The target is a YchJ-like middle NTF2-like domain-containing protein from the PVC group: MNSERCPCGSGESYSACCGRFISGAEKAQTAEQLMRSRYSAYVKKDVDYLVRTTLPKSRTPDLAQNITEWMNAAEWIRLLIIRAEETTVDFVAQYRLNGSEQQHREHSVFKKENGEWFYVGEA

The starting design is an 87-residue minibinder: QQQQQDDDEDDEQIRKLKKLLKKFMKRRKRIMKYYKKEEDDGGGDDDHYEAKPMVVKRNMKPILILMREIQEVKLKKKLRKLKQQQQ

The predicted pose of the binder on its target:
């Protein structure tokens, strides 16, 4: 039996944390919840979740291909939330690229439309 | 010898990283064309324009990371060569 902790680092099981959102059973209620679930989707290689949680008006040609190539190039290690606000999350993701450990810091912007949170891009 | 094997591994790493970088740069060109076409068509949806800076930055990040990684491997090769010349 595999007791799986959520990749987002919350300390909860995946099914009780980000798995609720990725499965479609619940919708993220805050920018932080969405951000954590999108990180978990990168770890789980769930491209469809990442596309459908990107703001429709901010989707660009080849979005799914860009996501796929990046998620396959990096091995994600850990997520650290620095600061979460109503529409932004400041975080560091630790990952391995080509055998070398790296950090990615991003000030992500999110938007709520029709009761649903979406990722837009970097501030 | 050990140095030759290290150089060959670094060259292969650079080649793989450059191939991936080329893919992201090609896709960035398509994204920039997409936004140029939106401007030329008379700018129907202002929400697309409002998000553009954040989207461009979002898509530039992998490119900057890959460029940095390539330079780090190149620097490692250069330092190994300099260390050999000083020994």
């Amino acid at each position: 039996m595999n007791s799986e902790r959520c990749p987002c680092g919350s300390g909860e099981s995946y099914s009780a944390c980000c798995g609720r959102f990725i499965s479609g059973a619940e919708k993220a209620q805050t920018a932080e919840q969405l951000m954590r679930s999108r990180y978990s989707a990168y770890v789980k290689k769930d491209v469809d979740y990442l596309v459908r949680t990107t703001l429709p008006k901010s989707r660009t040609p080849d979005l799914a291909q860009n996501i796929t190539e990046w998620m396959n190039a990096a091995e994600w290690i850990r997520l650290l939330i620095i600061r979460a606000e109503e529409t932004t999350v400041d975080f560091v993701a630790q990952y391995r690229l080509n055998g070398s450990e790296q950090q990615h810091r991003e000030h992500s912007v999110f938007k709520k439309e029709n009761g649903e949170w979406f990722y837009v891009g970097e501030a | 010898q050990q140095q030759q094997q290290d150089d060959d591994e670094d060259d292969e790493q650079i080649r793989k990283l450059k191939k991936l970088l080329k893919k992201f740069m090609k896709r960035r060109k398509r994204i920039m064309k997409y936004y140029k076409k939106e401007e030329d068509d008379g700018g129907g949806d202002d929400d697309h324009y409002e998000a553009k800076p954040m989207v461009v930055k979002r898509n530039m990040k992998p490119i900057l990371i890959l460029m940095r990684e390539i330079q780090e491997v190149k620097l490692k090769k250069k330092l190994r060569k300099l260390k050999q010349q000083q020994q």

The binder's two helices cover a helical stretch of the target from K57 to W70, a patch around L97 and Q102, and a strand carrying V120 to E122. All structures and outcomes here come from computation, not measurement. Each design makes substitutions in the parent sequence, the best binder so far.

## Design 1

Binder A51 grazes target S58 and V120, while binder P62 rests on target W70. Is binding predicted to be better with A51I and P62R?

Yes, and both are carried forward. I51 nestles against target L55, K57, S58 and V120, and R62 keeps the tryptophan contact. Fuller packing or removing a helical proline may help, but their effects are not separated.

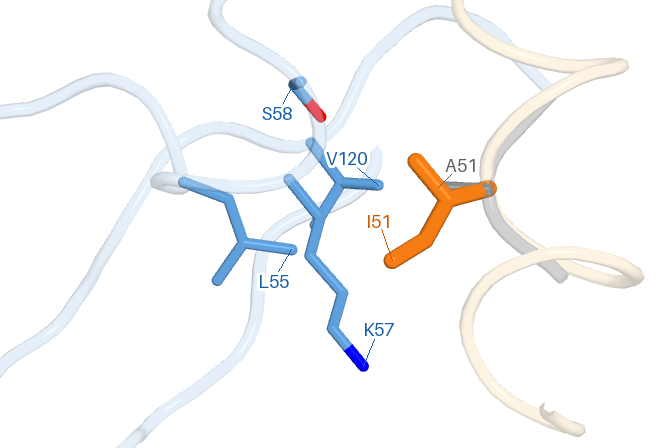
A51I beside target L55, K57, S58 and V120, with the old side chain gray, the new orange and the target blue. Dashes in these pictures mark polar contacts in a single prediction; the text counts only contacts that most of the models share.

## Design 2

Binder K61 contacts target H104 and R105 and forms a salt bridge with E122. Binder E72 hydrogen-bonds to target Q102. Is weaker binding predicted with K61Q and E72T?

No, comparable binding is expected, and the parent stays. T72 loses steady contact, while Q61 hydrogen-bonds to target E122, perhaps compensating for the salt bridge.

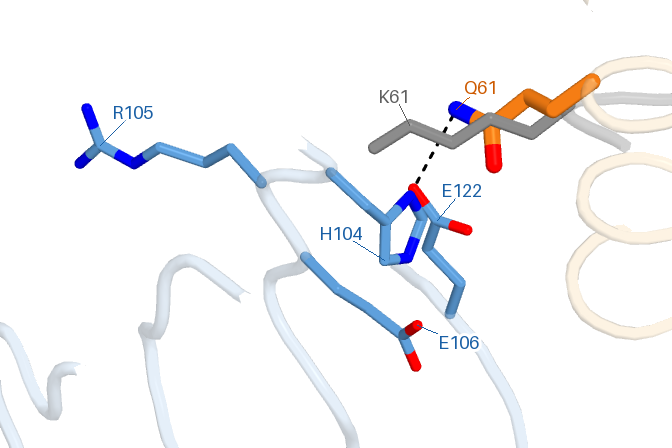
K61Q beside target H104, R105 and E122.

## Design 3

Binder V55 lies against target S58. Is V55M at least as good as the parent sequence?

No, it is predicted to fall short. Methionine keeps that contact, but neighboring binder M54 loses its backbone hydrogen bond to target E122. The longer side chain may disturb a close fit.

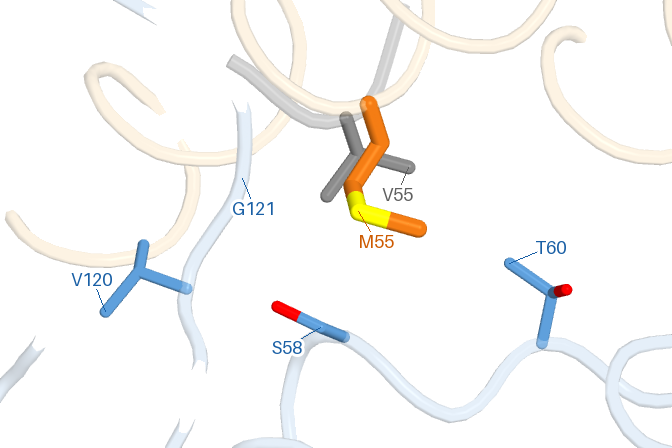
V55M near target S58, T60 and V120.

## Design 4

Binder L17 touches target L97 and N98. Is L17V predicted to be an improvement?

No, it is roughly equal and is not kept. Valine reaches only target N98, suggesting that the other contact adds little.

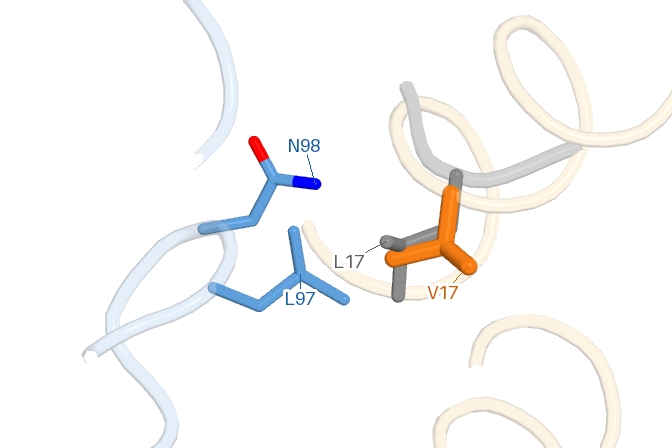
L17V beside target L97 and N98.

## Design 5

Binder L17 meets target L97 and N98, and binder F24 meets target N66 and W70. Does predicted binding improve with L17Q and F24Y?

No, the prediction is far worse, with no reliable bound arrangement. Both substitutions add polar groups that may be costly to bury, but neither can be singled out.

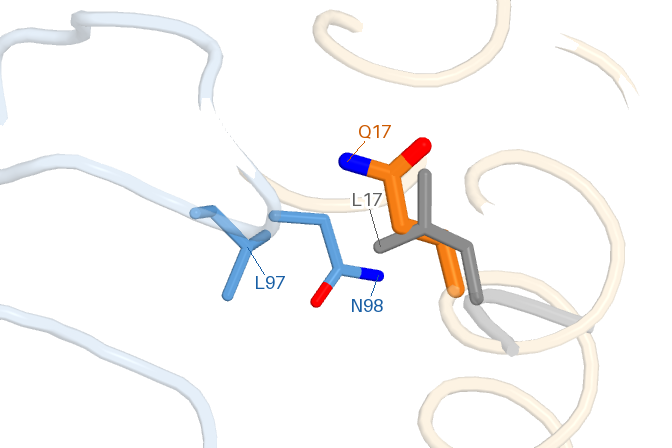
L17Q overlaid on the parent's pose, near target L97 and N98.

## Design 6

Binder R68 only brushes target Y95 and Q102. Is weaker binding expected with R68M?

Yes, far weaker binding is predicted, and the binder cannot be placed with confidence. The arginine's slight contacts do not explain so large a loss.

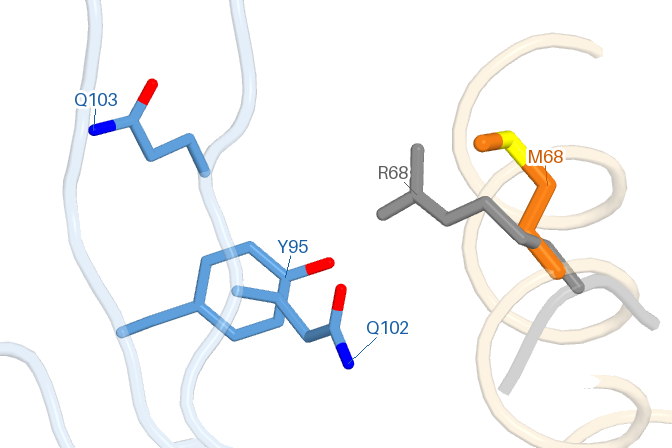
R68M overlaid on the parent's pose, near target Y95, Q102 and Q103.

## Design 7

Binder R30 forms a salt bridge with target D62, and binder Y34 covers target T60 and P61. Does R30Y with Y34W at least match the parent sequence?

No, its predicted binding is weaker. Y30 leans on target D62 and W34 also reaches target S58, but binder Y35 loses its hold on target K57 and T60. This, or the missing charge pair, may outweigh the added packing.

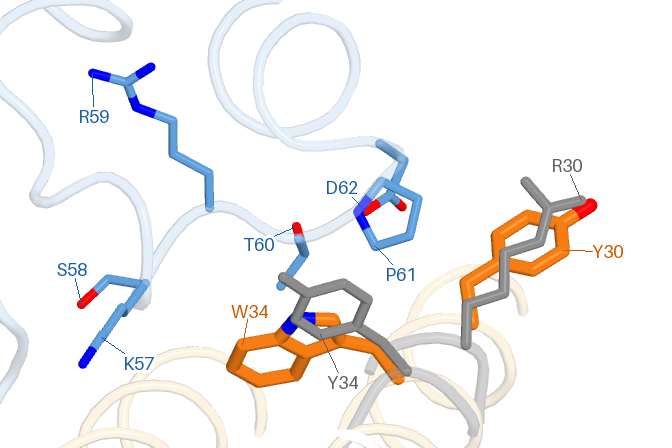
R30Y and Y34W along target K57 to D62.

## Design 8

Binder M54 sits against target V109, V120, G121 and E122, sharing a backbone hydrogen bond with the last. Is M54V predicted to be an improvement?

No, it is a large step backward, without a dependable pose. Short, branched valine probably cannot span the surface that methionine covers.

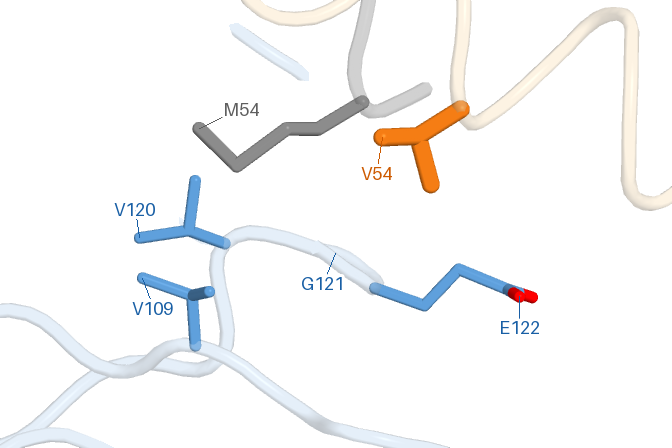
M54V beside target V109 and V120 to E122.

## Design 9

Binder R62 rests on target W70. Is the binder predicted to bind better with R62G?

No, predicted binding is far worse, and its placement is uncertain. Glycine may loosen the helix, and unlike arginine or the original proline, it offers the tryptophan no side chain.

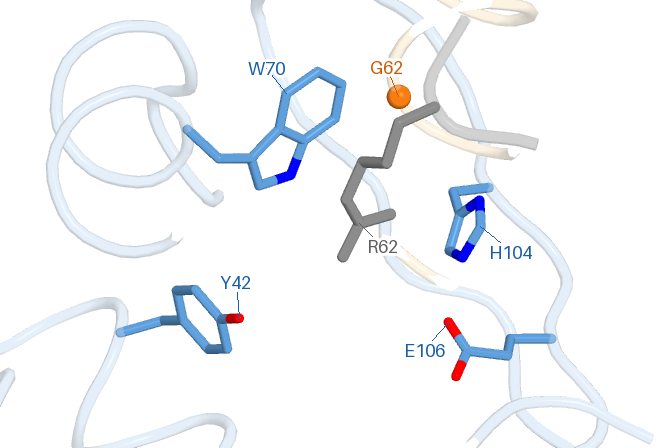
R62G overlaid on the parent's pose, near target Y42 and W70.

## Design 10

Binder R27 touches target Q65 and N66 and forms a salt bridge with target E69. Is the R27M design expected to bind less well?

No, better binding is expected, and R27M joins the parent sequence. Methionine lies along target D62, Q65 and N66, while binder R62 gains a hydrogen bond to target N66. Packing seems to matter more than charge here.

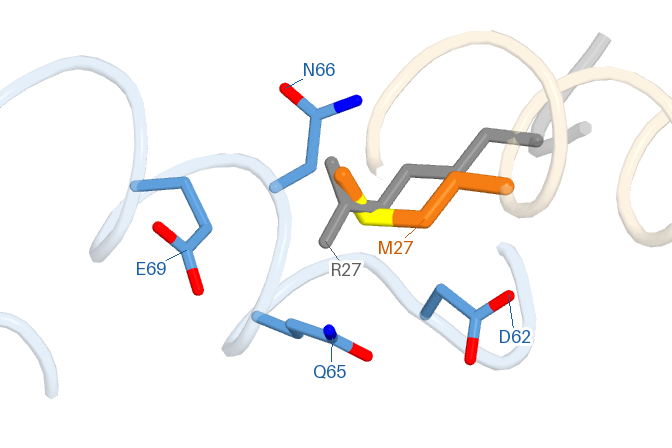
R27M beside target D62, Q65, N66 and E69.

## Design 11

Binder R58 hydrogen-bonds to target Y42 and touches Y119, close to the target's like-charged R38. Is R58P at least as good as the parent sequence?

Yes, it is a predicted match, though it is not adopted. Proline contacts target E122 instead. How this offsets the lost contacts is unclear, especially as proline usually strains a helix.

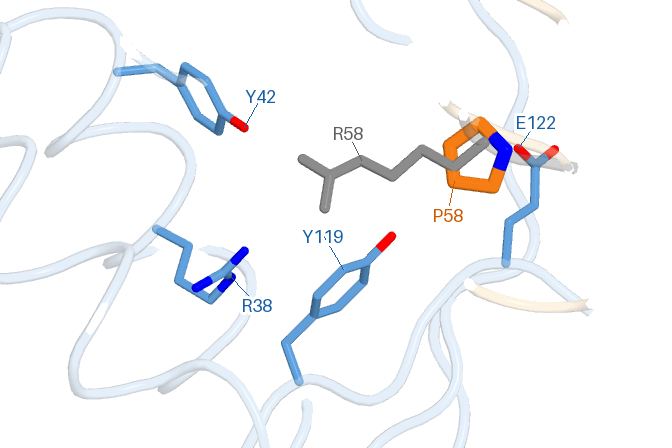
R58P among target R38, Y42, Y119 and E122.

## Design 12

Binder L17 now touches only target N98. Is L17A predicted to improve on the parent sequence?

No, it is roughly equal, so leucine stays. Alanine hardly reaches target N98, but binder Q13 regains a hydrogen bond to that residue's backbone. Bulk at position 17 appears dispensable.

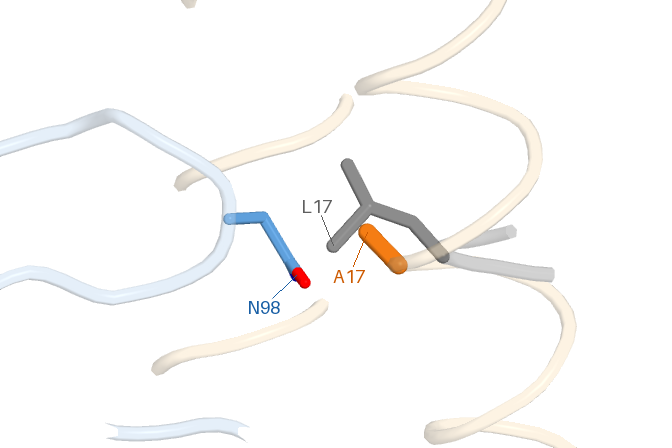
L17A beside target N98.

## Design 13

Binder R58 still contacts target Y42 and Y119, near target R38. Is modelled binding better with R58M?

No, it is predicted to be far worse. Methionine merely skims target H104, E106, Y119 and E122. Since proline is tolerated, losing arginine cannot be the whole reason, and the contacts leave the difference unexplained.

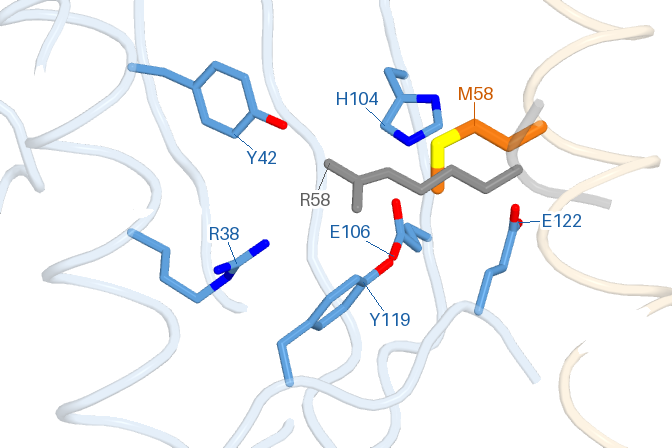
R58M among target R38, Y42, H104, E106, Y119 and E122.

## Design 14

Binder I31 touches target T60. Binder R62 rests on target W70 and hydrogen-bonds to Y42 and N66. Is weaker binding expected with I31S and R62H?

Yes, far weaker binding is predicted, and no convincing complex emerges. Serine may offer too little packing, or histidine may lack arginine's reach.

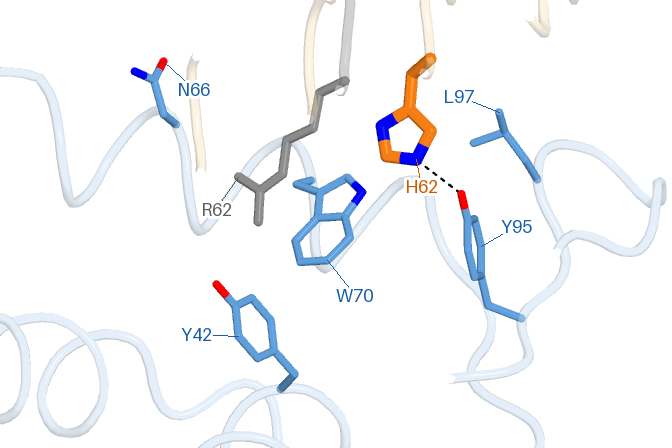
R62H near target Y42, N66 and W70.

## Design 15

Binder I31 sits against target T60. Does I31T at least equal the parent sequence?

Yes, it is predicted to surpass it and is carried forward. Threonine keeps the contact and adds a hydrogen bond to target D62. It has a hydroxyl like serine but branches like isoleucine, which probably lets it do both.

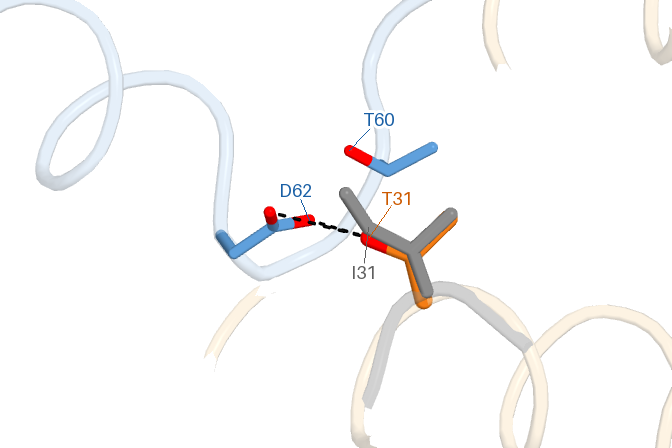
I31T beside target T60 and D62.

## Design 16

Binder D40 has no lasting contact with the target. Is D40E predicted to be an improvement?

No, it is roughly equal and is not kept. Glutamate also makes no lasting contact, so lengthening this acidic side chain probably matters little.

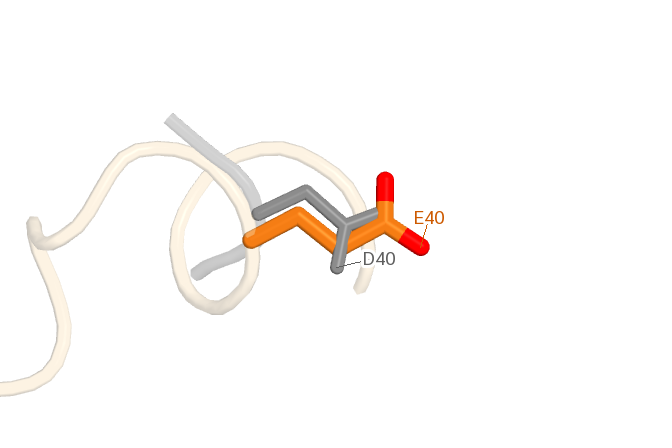
D40E, with no target residue close enough to draw.

## What the target wants

The best design carries R27M, I31T, A51I and P62R. It has a confidently modelled interface and is predicted to bind far better than the start: QQQQQDDDEDDEQIRKLKKLLKKFMKMRKRTMKYYKKEEDDGGGDDDHYEIKPMVVKRNMKRILILMREIQEVKLKKKLRKLKQQQQ

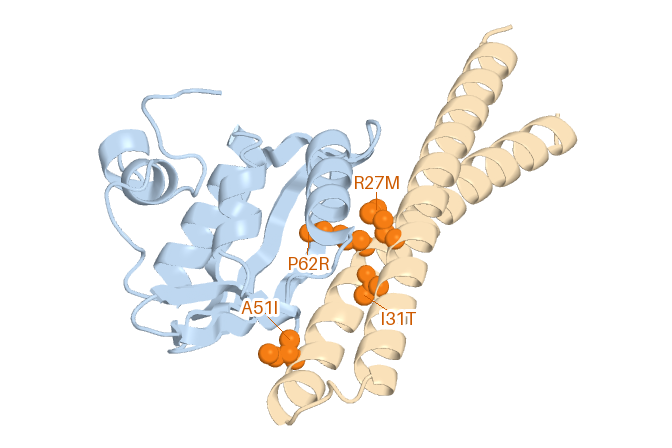
The final complex, with the target pale blue, the binder pale orange and the substituted side chains as orange spheres.

On the binder's second helix, the predictions favor hydrophobic packing around target V120: methionine at 54, compact valine at 55 and possibly isoleucine at 51, which is never tested alone. They also favor arginine at 62, reaching target Y42, N66 and W70, and at 68 for less clear reasons. On the first helix, they favor flexible, nonpolar methionine at 27 along the target helix, and threonine at 31 for both packing and a hydrogen bond.

Binder positions 17, 40, 61 and 72 tolerate some change. The predictions argue against valine at 54, methionine at 55, 58 or 68, and glycine at 62. They also disfavor L17Q with F24Y, R30Y with Y34W, and I31S with R62H, though only as pairs.